# Single edits to a minibinder against BgtE-20100

The target was BgtE-20100 from Blumeria graminis.

Target sequence: MPLPTTKVKFLYIAGITKLLSLFTSCDAQAGNGGHLMYTCNGQGFYSDSVETTATTVENHGFYSINGYPILYQADGLSGPGPHKLYPMLPSTLIYTSGSVSIYFLIVDRRGTAQGMVYSSGGQYVTCDKA

Starting binder sequence: SSSERFARNVFREMAAMLASGEMSEEEFQRQAEAQWNNSPAFRRMMRKLKREYRRRFGGDEFRILQ

This is the structural model for those sequences.
């Protein structure tokens, strides 16, 4: 039986135009979050995004978000098992629902990111470490 | 911090997507909740953004629910 893993916080925004007026060109130029950690099929993934997704996986049980995270088994994985796969978006956002991309984060039992894979030809391909 | 600055940009992008219609209100709330629950930097940034909003517009039209 799943336990609630998340205290619900949600944001209600009135006056979206007023809100957008608070942001400046400097905000748009914030760039990538942290340092490059992985490169998957030419797509880079940065440490702030990786850490946020790993925390998401740590806070959720198997299959709790649109069938994710799922068990992952492979030779040579670092960190204590079982390992999980969770979708990584090719953006700054966290996967929450809907169609997945080809990119997945590998997270160990302790919630530590231990690599990425991407799906190609019905198989997972290990991403390069930066 | 650089993490808060990045989180601020994440929220800016979310807000822009909501305004353009690329993201529904439901999708926006799911993403905001996920970021809030899983990013301490996002929480700190959002608290500061609420203060900026209140300072500039004098109201509580921008709410973060607990």
């Amino acid at each position: 039986m799943p336990l609630p893993t998340t205290k619900v916080k949600f944001l209600y925004i009135a006056g979206i135009t007023k809100l957008l007026s608070l942001f400046t060109s400097c905000d748009a130029q914030a760039g990538n979050g942290g340092h490059l950690m992985y490169t998957c099929n030419g797509q880079g993934f940065y440490s702030d995004s990786v850490e946020t997704t790993a925390t998401t996986v740590e806070n959720h049980g198997f299959y709790s978000i649109n069938g994710y995270p799922i068990l992952y088994q492979a030779d040579g994985l670092s960190g204590p098992g079982p390992h999980k796969l969770y979708p990584m978006l090719p953006s700054t956002l966290i996967y929450t629902s809907g169609s997945v991309s080809i990119y997945f984060l590998i997270v160990d039992r302790r919630g530590t990111a231990q690599g990425m894979v991407y799906s190609s030809g019905g198989q997972y391909v290990t991403c390069d470490k930066a | 911090s650089s993490s808060e600055r990045f989180a601020r940009n994440v929220f800016r992008e979310m807000a822009a997507m909501l305004a353009s219609g690329e993201m529904s209100e439901e999708e926006f709330q799911r993403q905001a909740e996920a970021q809030w629950n899983n990013s301490p930097a996002f929480r700190r940034m959002m608290r500061k953004l609420k203060r900026e909003y209140r300072r500039r517009f004098g109201g509580d039209e921008f709410r973060i629910l607990q």

All structures and binding changes were computed predictions, and none was measured.

## 1. K50→E

The first variant reversed the charge of K50, in the binder's third helix, which had no lasting contact with the target. Per the model, K50→E probably boosted affinity greatly, and it became part of the baseline. E50 made no stable contact either. Elsewhere, binder N9 replaced R12 against target D27, while binder E52 and E61 reached target L22 and A14, respectively. The effect was presumably indirect, perhaps through better charge balance in a helix rich in lysine and arginine.

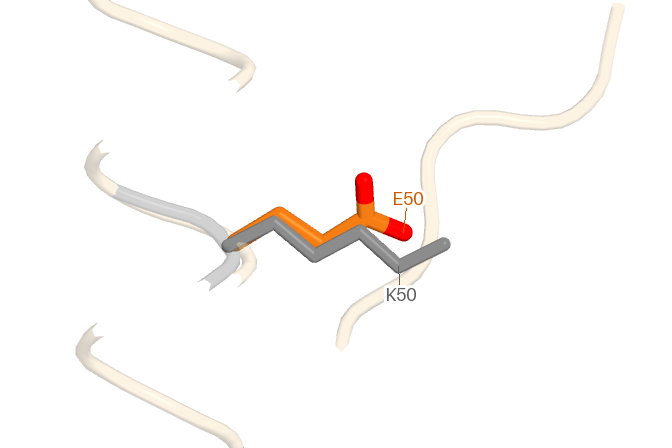
K50→E, with no target residue near enough to draw; close-ups show the old side chain in gray, the new one in orange and target residues in blue. Only one of the repeated predictions is pictured each time, with dashes for its possible hydrogen bonds; the text follows the consensus of the predictions, so the two can differ.

## 2. R8→H

R8, in the binder's first helix, formed a salt bridge with target D27, hydrogen-bonded to the backbone of L22 and lay against F23 and D27. Swapped into the baseline, R8→H severely impaired predicted binding and was dropped. H8 retained only the F23 contact. Histidine is shorter and mostly uncharged, so it probably could not replace the guanidinium group that linked the target's carboxylate and backbone.

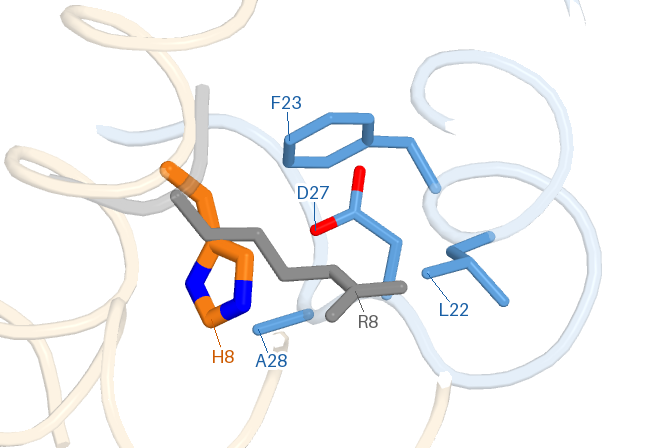
R8→H beside target L22, F23, D27 and A28.

## 3. F57→N

F57, in the binder's third helix, rested on target K18 and L22. Modelled binding after F57→N deteriorated sharply, and phenylalanine was retained. N57 had no persistent target contact, and binder R8 lost its hydrogen bond to the target's L22 backbone. A small polar amide was probably a poor substitute for a ring that covered the leucine and the aliphatic stem of the lysine.

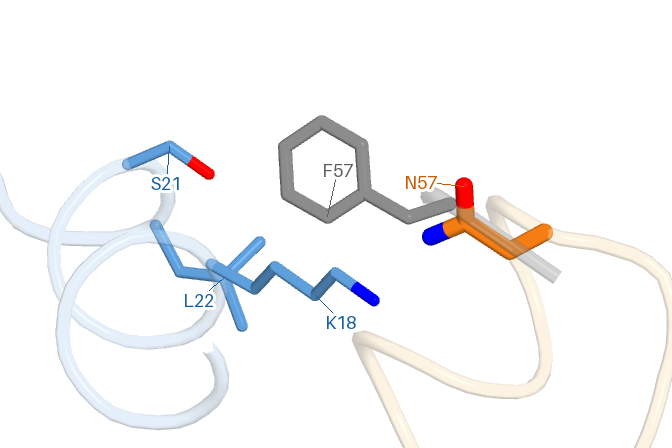
F57→N beside target K18, S21 and L22.

## 4. F6→W

In the binder's first helix, F6 lay against target N32, G33, D48 and T92. F6→W amounted to a downgrade in predicted binding and was not kept. W6 still met G33 and D48 and added S49, but left N32 and T92. The larger indole apparently could not sit as the phenyl ring had, between the target's loops and its helix.

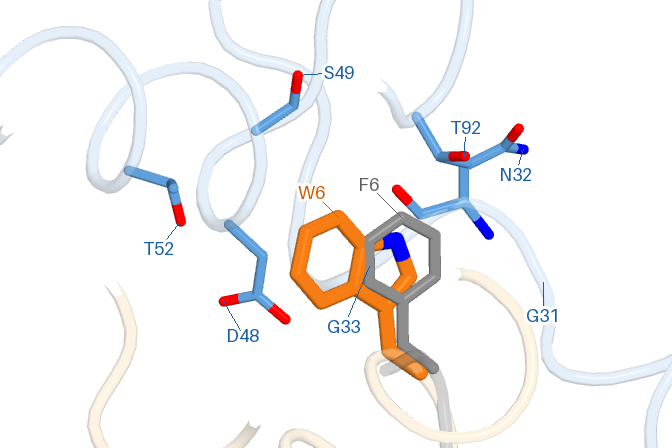
F6→W among target G31, N32, G33, D48, S49, T52 and T92.

## 5. S3→H

S3, near the start of the binder's first helix, hydrogen-bonded to target D48. Grafting S3→H onto the baseline left its computed grip on the target about the same, and serine stayed. H3 preserved the hydrogen bond and also leaned against D48. Either side chain can donate a hydrogen bond to a carboxylate, which may be all that this position needed.

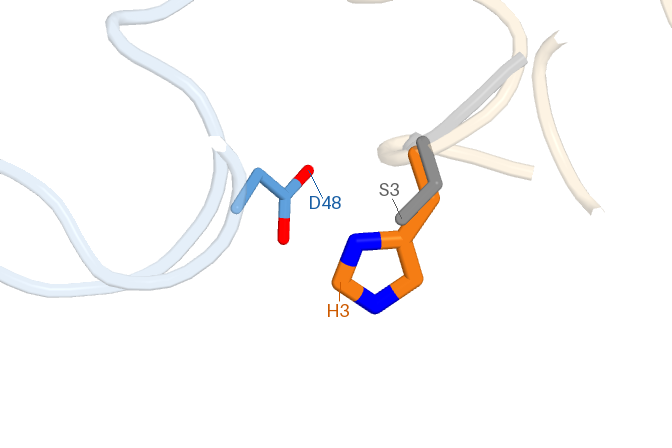
S3→H beside target D48.

## 6. A19→F

A19, late in the binder's first helix, touched target I16. According to the model, A19→F probably lowered affinity substantially, so the baseline was unchanged. F19 contacted both I13 and I16, but farther along the helix, binder S3 and R8 lost their hydrogen bonds to target D48 and L22. The ring suited its hydrophobic neighbours chemically, yet its bulk may have shifted the helix at the expense of those bonds.

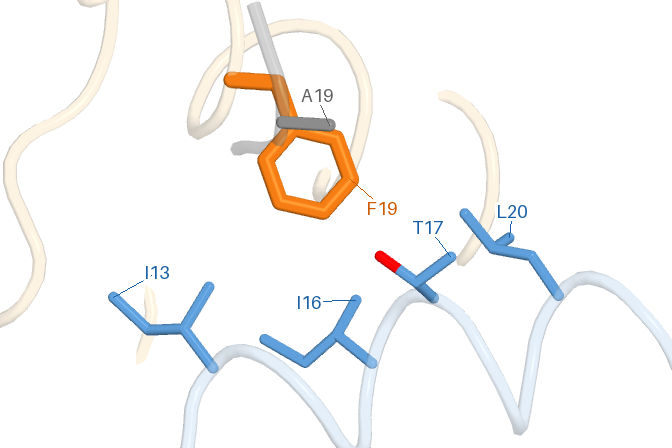
A19→F beside target I13, I16, T17 and L20.

## 7. N38→R

N38, in the binder's second helix, sat against target T55 and T56 and hydrogen-bonded to T56 and N59. Introduced into the baseline, N38→R impaired modelled binding and was discarded. R38 stretched across T52, T55, T56 and N59 without hydrogen-bonding to them. This neutral polar surface seemed better matched by a short amide, which can both donate and accept, than by a long cation.

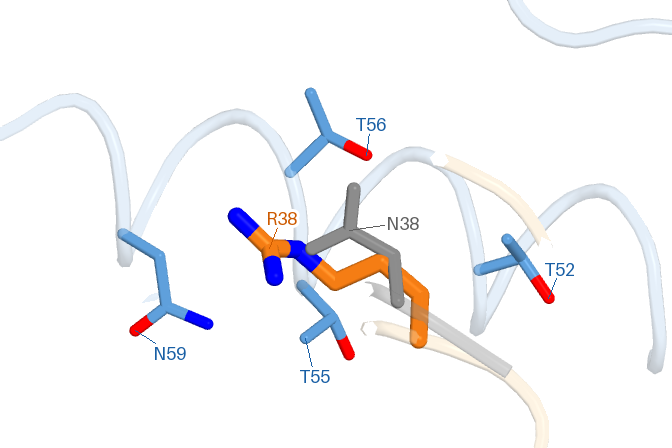
N38→R beside target T52, T55, T56 and N59.

## 8. A15→Y

A15, in the binder's first helix, made contact with target L20. Predicted binding deteriorated after A15→Y, and alanine was kept. Y15 reached Y12, I16 and L19 as well as L20, with no evident losses elsewhere, so the contacts did not explain the decline. Crowding or burial of the hydroxyl group was a possible cause.

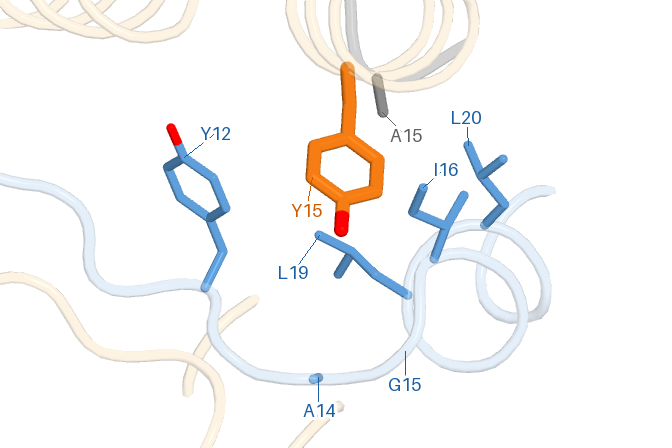
A15→Y among target Y12, A14, G15, I16, L19 and L20.

## 9. Y53→L

Y53, in the binder's third helix, lay across K18, L19 and L22 of a target helix. Y53→L was a major downgrade to computed binding and was set aside. L53 still touched both leucines but no longer met K18, and binder S3 and R8 lost their hydrogen bonds to target D48 and L22. Although hydrophobic, leucine probably lacked the reach and flat face with which an aromatic ring spanned this patch.

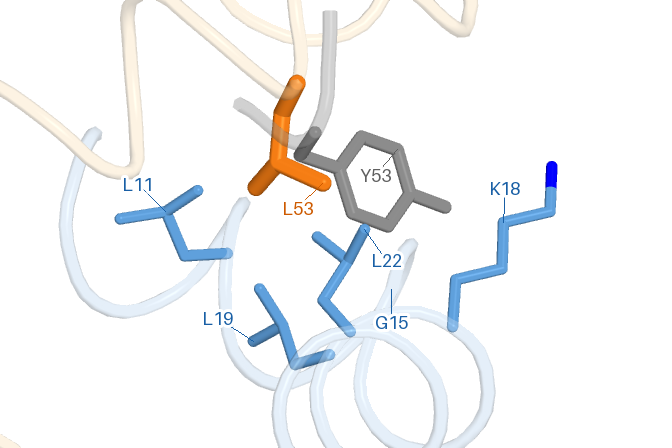
Y53→L among target L11, G15, K18, L19 and L22.

## 10. N9→D

In the baseline, N9 of the binder's first helix rested against target D27. Grafting on N9→D greatly loosened the predicted grip on the target, and the edit was not carried forward. D9 touched A30 instead, and the neighbouring binder R8 no longer lay as closely against D27. Because the side chain changed little in shape, repulsion between the new carboxylate and D27 was the likely cause.

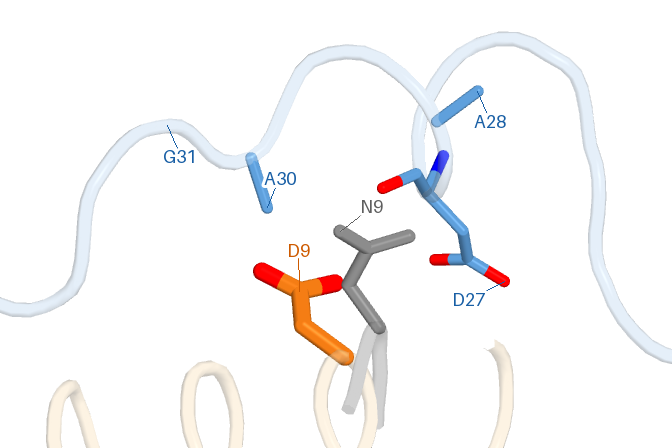
N9→D beside target D27, A28, A30 and G31.

## 11. R8→K

This variant placed lysine at binder R8, which paired with target D27, touched F23 and hydrogen-bonded to the L22 backbone. Per the model, R8→K probably reduced affinity by a wide margin, and arginine remained. K8 kept the salt bridge and the contacts with F23 and D27, but not the backbone hydrogen bond. Histidine had lost that bond too, suggesting that charge alone was insufficient and that the site needed arginine's branched set of donors.

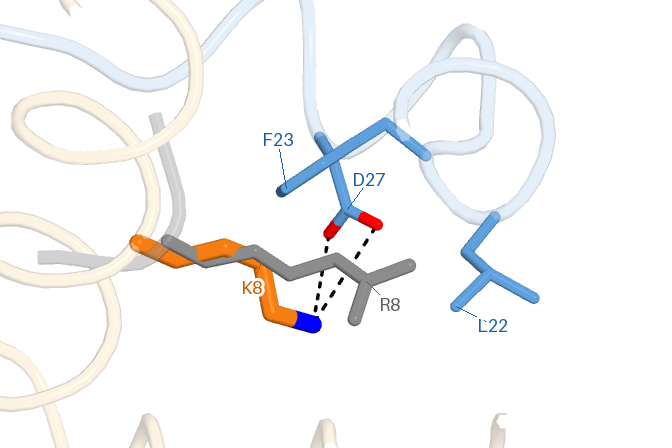
R8→K beside target L22, F23 and D27.

## 12. Y53→F

This edit removed the hydroxyl from binder Y53, whose side chain covered target K18, L19 and L22. Swapped into the baseline, Y53→F boosted predicted binding and joined K50→E in the new baseline. F53 kept the same partners. Binder E61, in a loop, gained contact with target G15, including a hydrogen bond between their backbones, although some contacts elsewhere lapsed. Taken with the leucine variant, this suggested that the ring was the useful part and that the hydroxyl may have hindered the loop's approach.

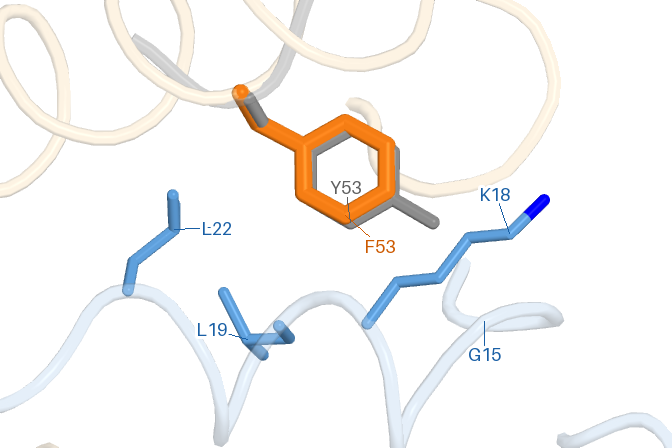
Y53→F among target G15, K18, L19 and L22.

## 13. R63→E

R63, in the binder's C-terminal strand, formed a backbone hydrogen bond with Y12 in a target strand. Modelled binding after R63→E deteriorated markedly, and the edit was dropped. The backbone of E63 bonded to L11 instead, and binder S3, N9 and V10 lost contacts with target D48, D27 and T92, respectively. The charge reversal may have disturbed the strand pairing, though the contacts did not show how the side chain would do so.

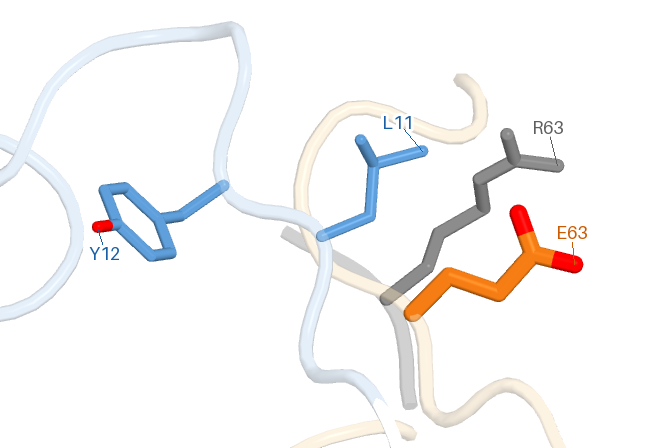
R63→E beside target L11 and Y12.

## 14. R12→Q

R12, in the binder's first helix, lay against target F23. R12→Q proved a large downgrade to predicted binding and was not adopted. Q12 still touched F23, while binder N9 lost its contact with target D27. These modest changes hardly accounted for so large an effect. Arginine may have contributed a cation–π interaction with F23 or longer-range attraction to D27, neither of which glutamine could supply.

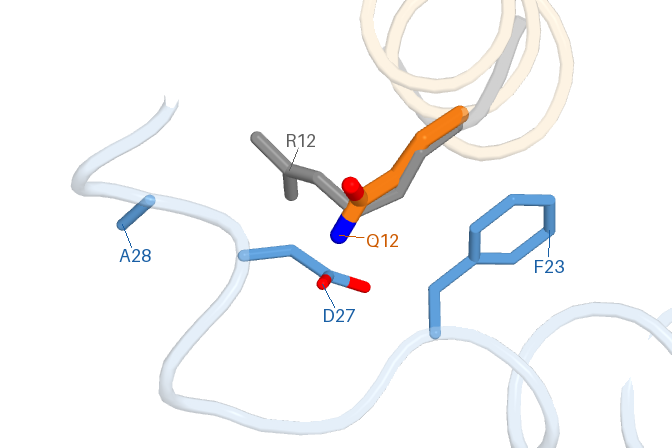
R12→Q beside target F23, D27 and A28.

## 15. R30→F

R30, in the binder's second helix, hydrogen-bonded to S97 in a target loop. Grafted onto the baseline, R30→F loosened the computed grip considerably, so arginine was retained. F30 only grazed T96. The edit probably traded a useful hydrogen bond for a hydrophobic ring with little to rest on in a polar setting.

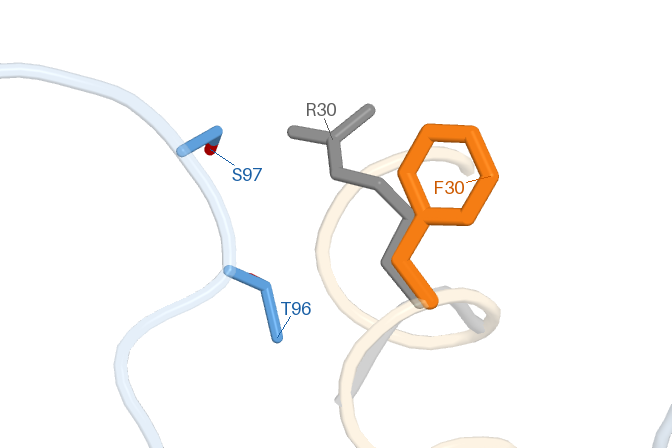
R30→F beside target T96 and S97.

## 16. E52→Y

E52, in the binder's third helix, touched target L22. In the model, E52→Y probably lowered affinity steeply, and it was not kept. Y52 also lay against L22, and binder F11 and A15 gained hydrophobic contacts. However, binder S3 lost its hydrogen bond to target D48, and binder R8 and N9 lay less closely against target D27. The ring may have displaced the first helix, or the basic third helix may have been less stable without the glutamate.

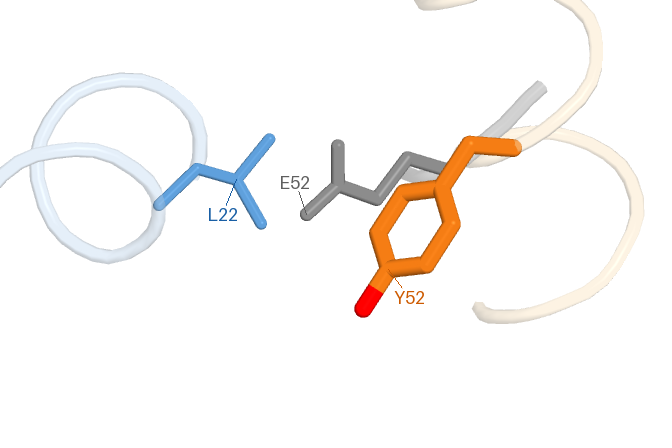
E52→Y beside target L22.

## Final design and what the predictions favor

The best design combined K50→E and Y53→F. Its predicted binding was far better than that of the starting binder, and its interface was modelled with confidence.

Final binder sequence: SSSERFARNVFREMAAMLASGEMSEEEFQRQAEAQWNNSPAFRRMMRKLEREFRRRFGGDEFRILQ

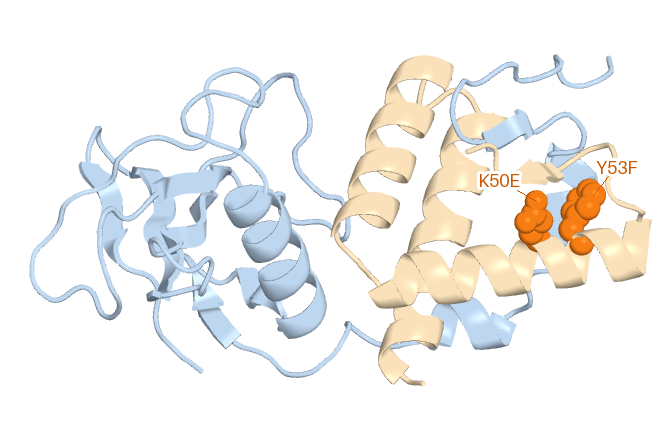
The final complex, with the target in pale blue, the binder in pale orange and the side chains that differ from the start as orange spheres.

Against the target helix bearing K18, L19 and L22, the predictions favored aromatic rings at binder positions 53 and 57, with phenylalanine preferred to tyrosine at 53. Around target L22, F23 and D27, they favored arginine at binder positions 8 and 12 and a neutral amide at 9. Polar target sites were best met by hydrogen-bonding side chains: binder N38 for T56 and N59, R30 for S97, and serine or histidine at position 3 for D48.

Binder residues 61 to 65 ran along target F10 to G15 through backbone hydrogen bonds, with arginine preferred to glutamate at 63. Binder F11, F28 and F62 made hydrophobic contacts with target L11, I13 and L19, and binder Q31, A34 and Q35 met target I94, but these positions were not varied. In the binder's third helix, glutamate was favored at 50 and 52, possibly for indirect reasons.

The predictions argued against placing an acid beside target D27, giving up the side-chain hydrogen bonds of binder R8, R30 or N38, and enlarging binder F6, A15 or A19. Reaching more target residues with a bigger side chain did not by itself improve predicted binding.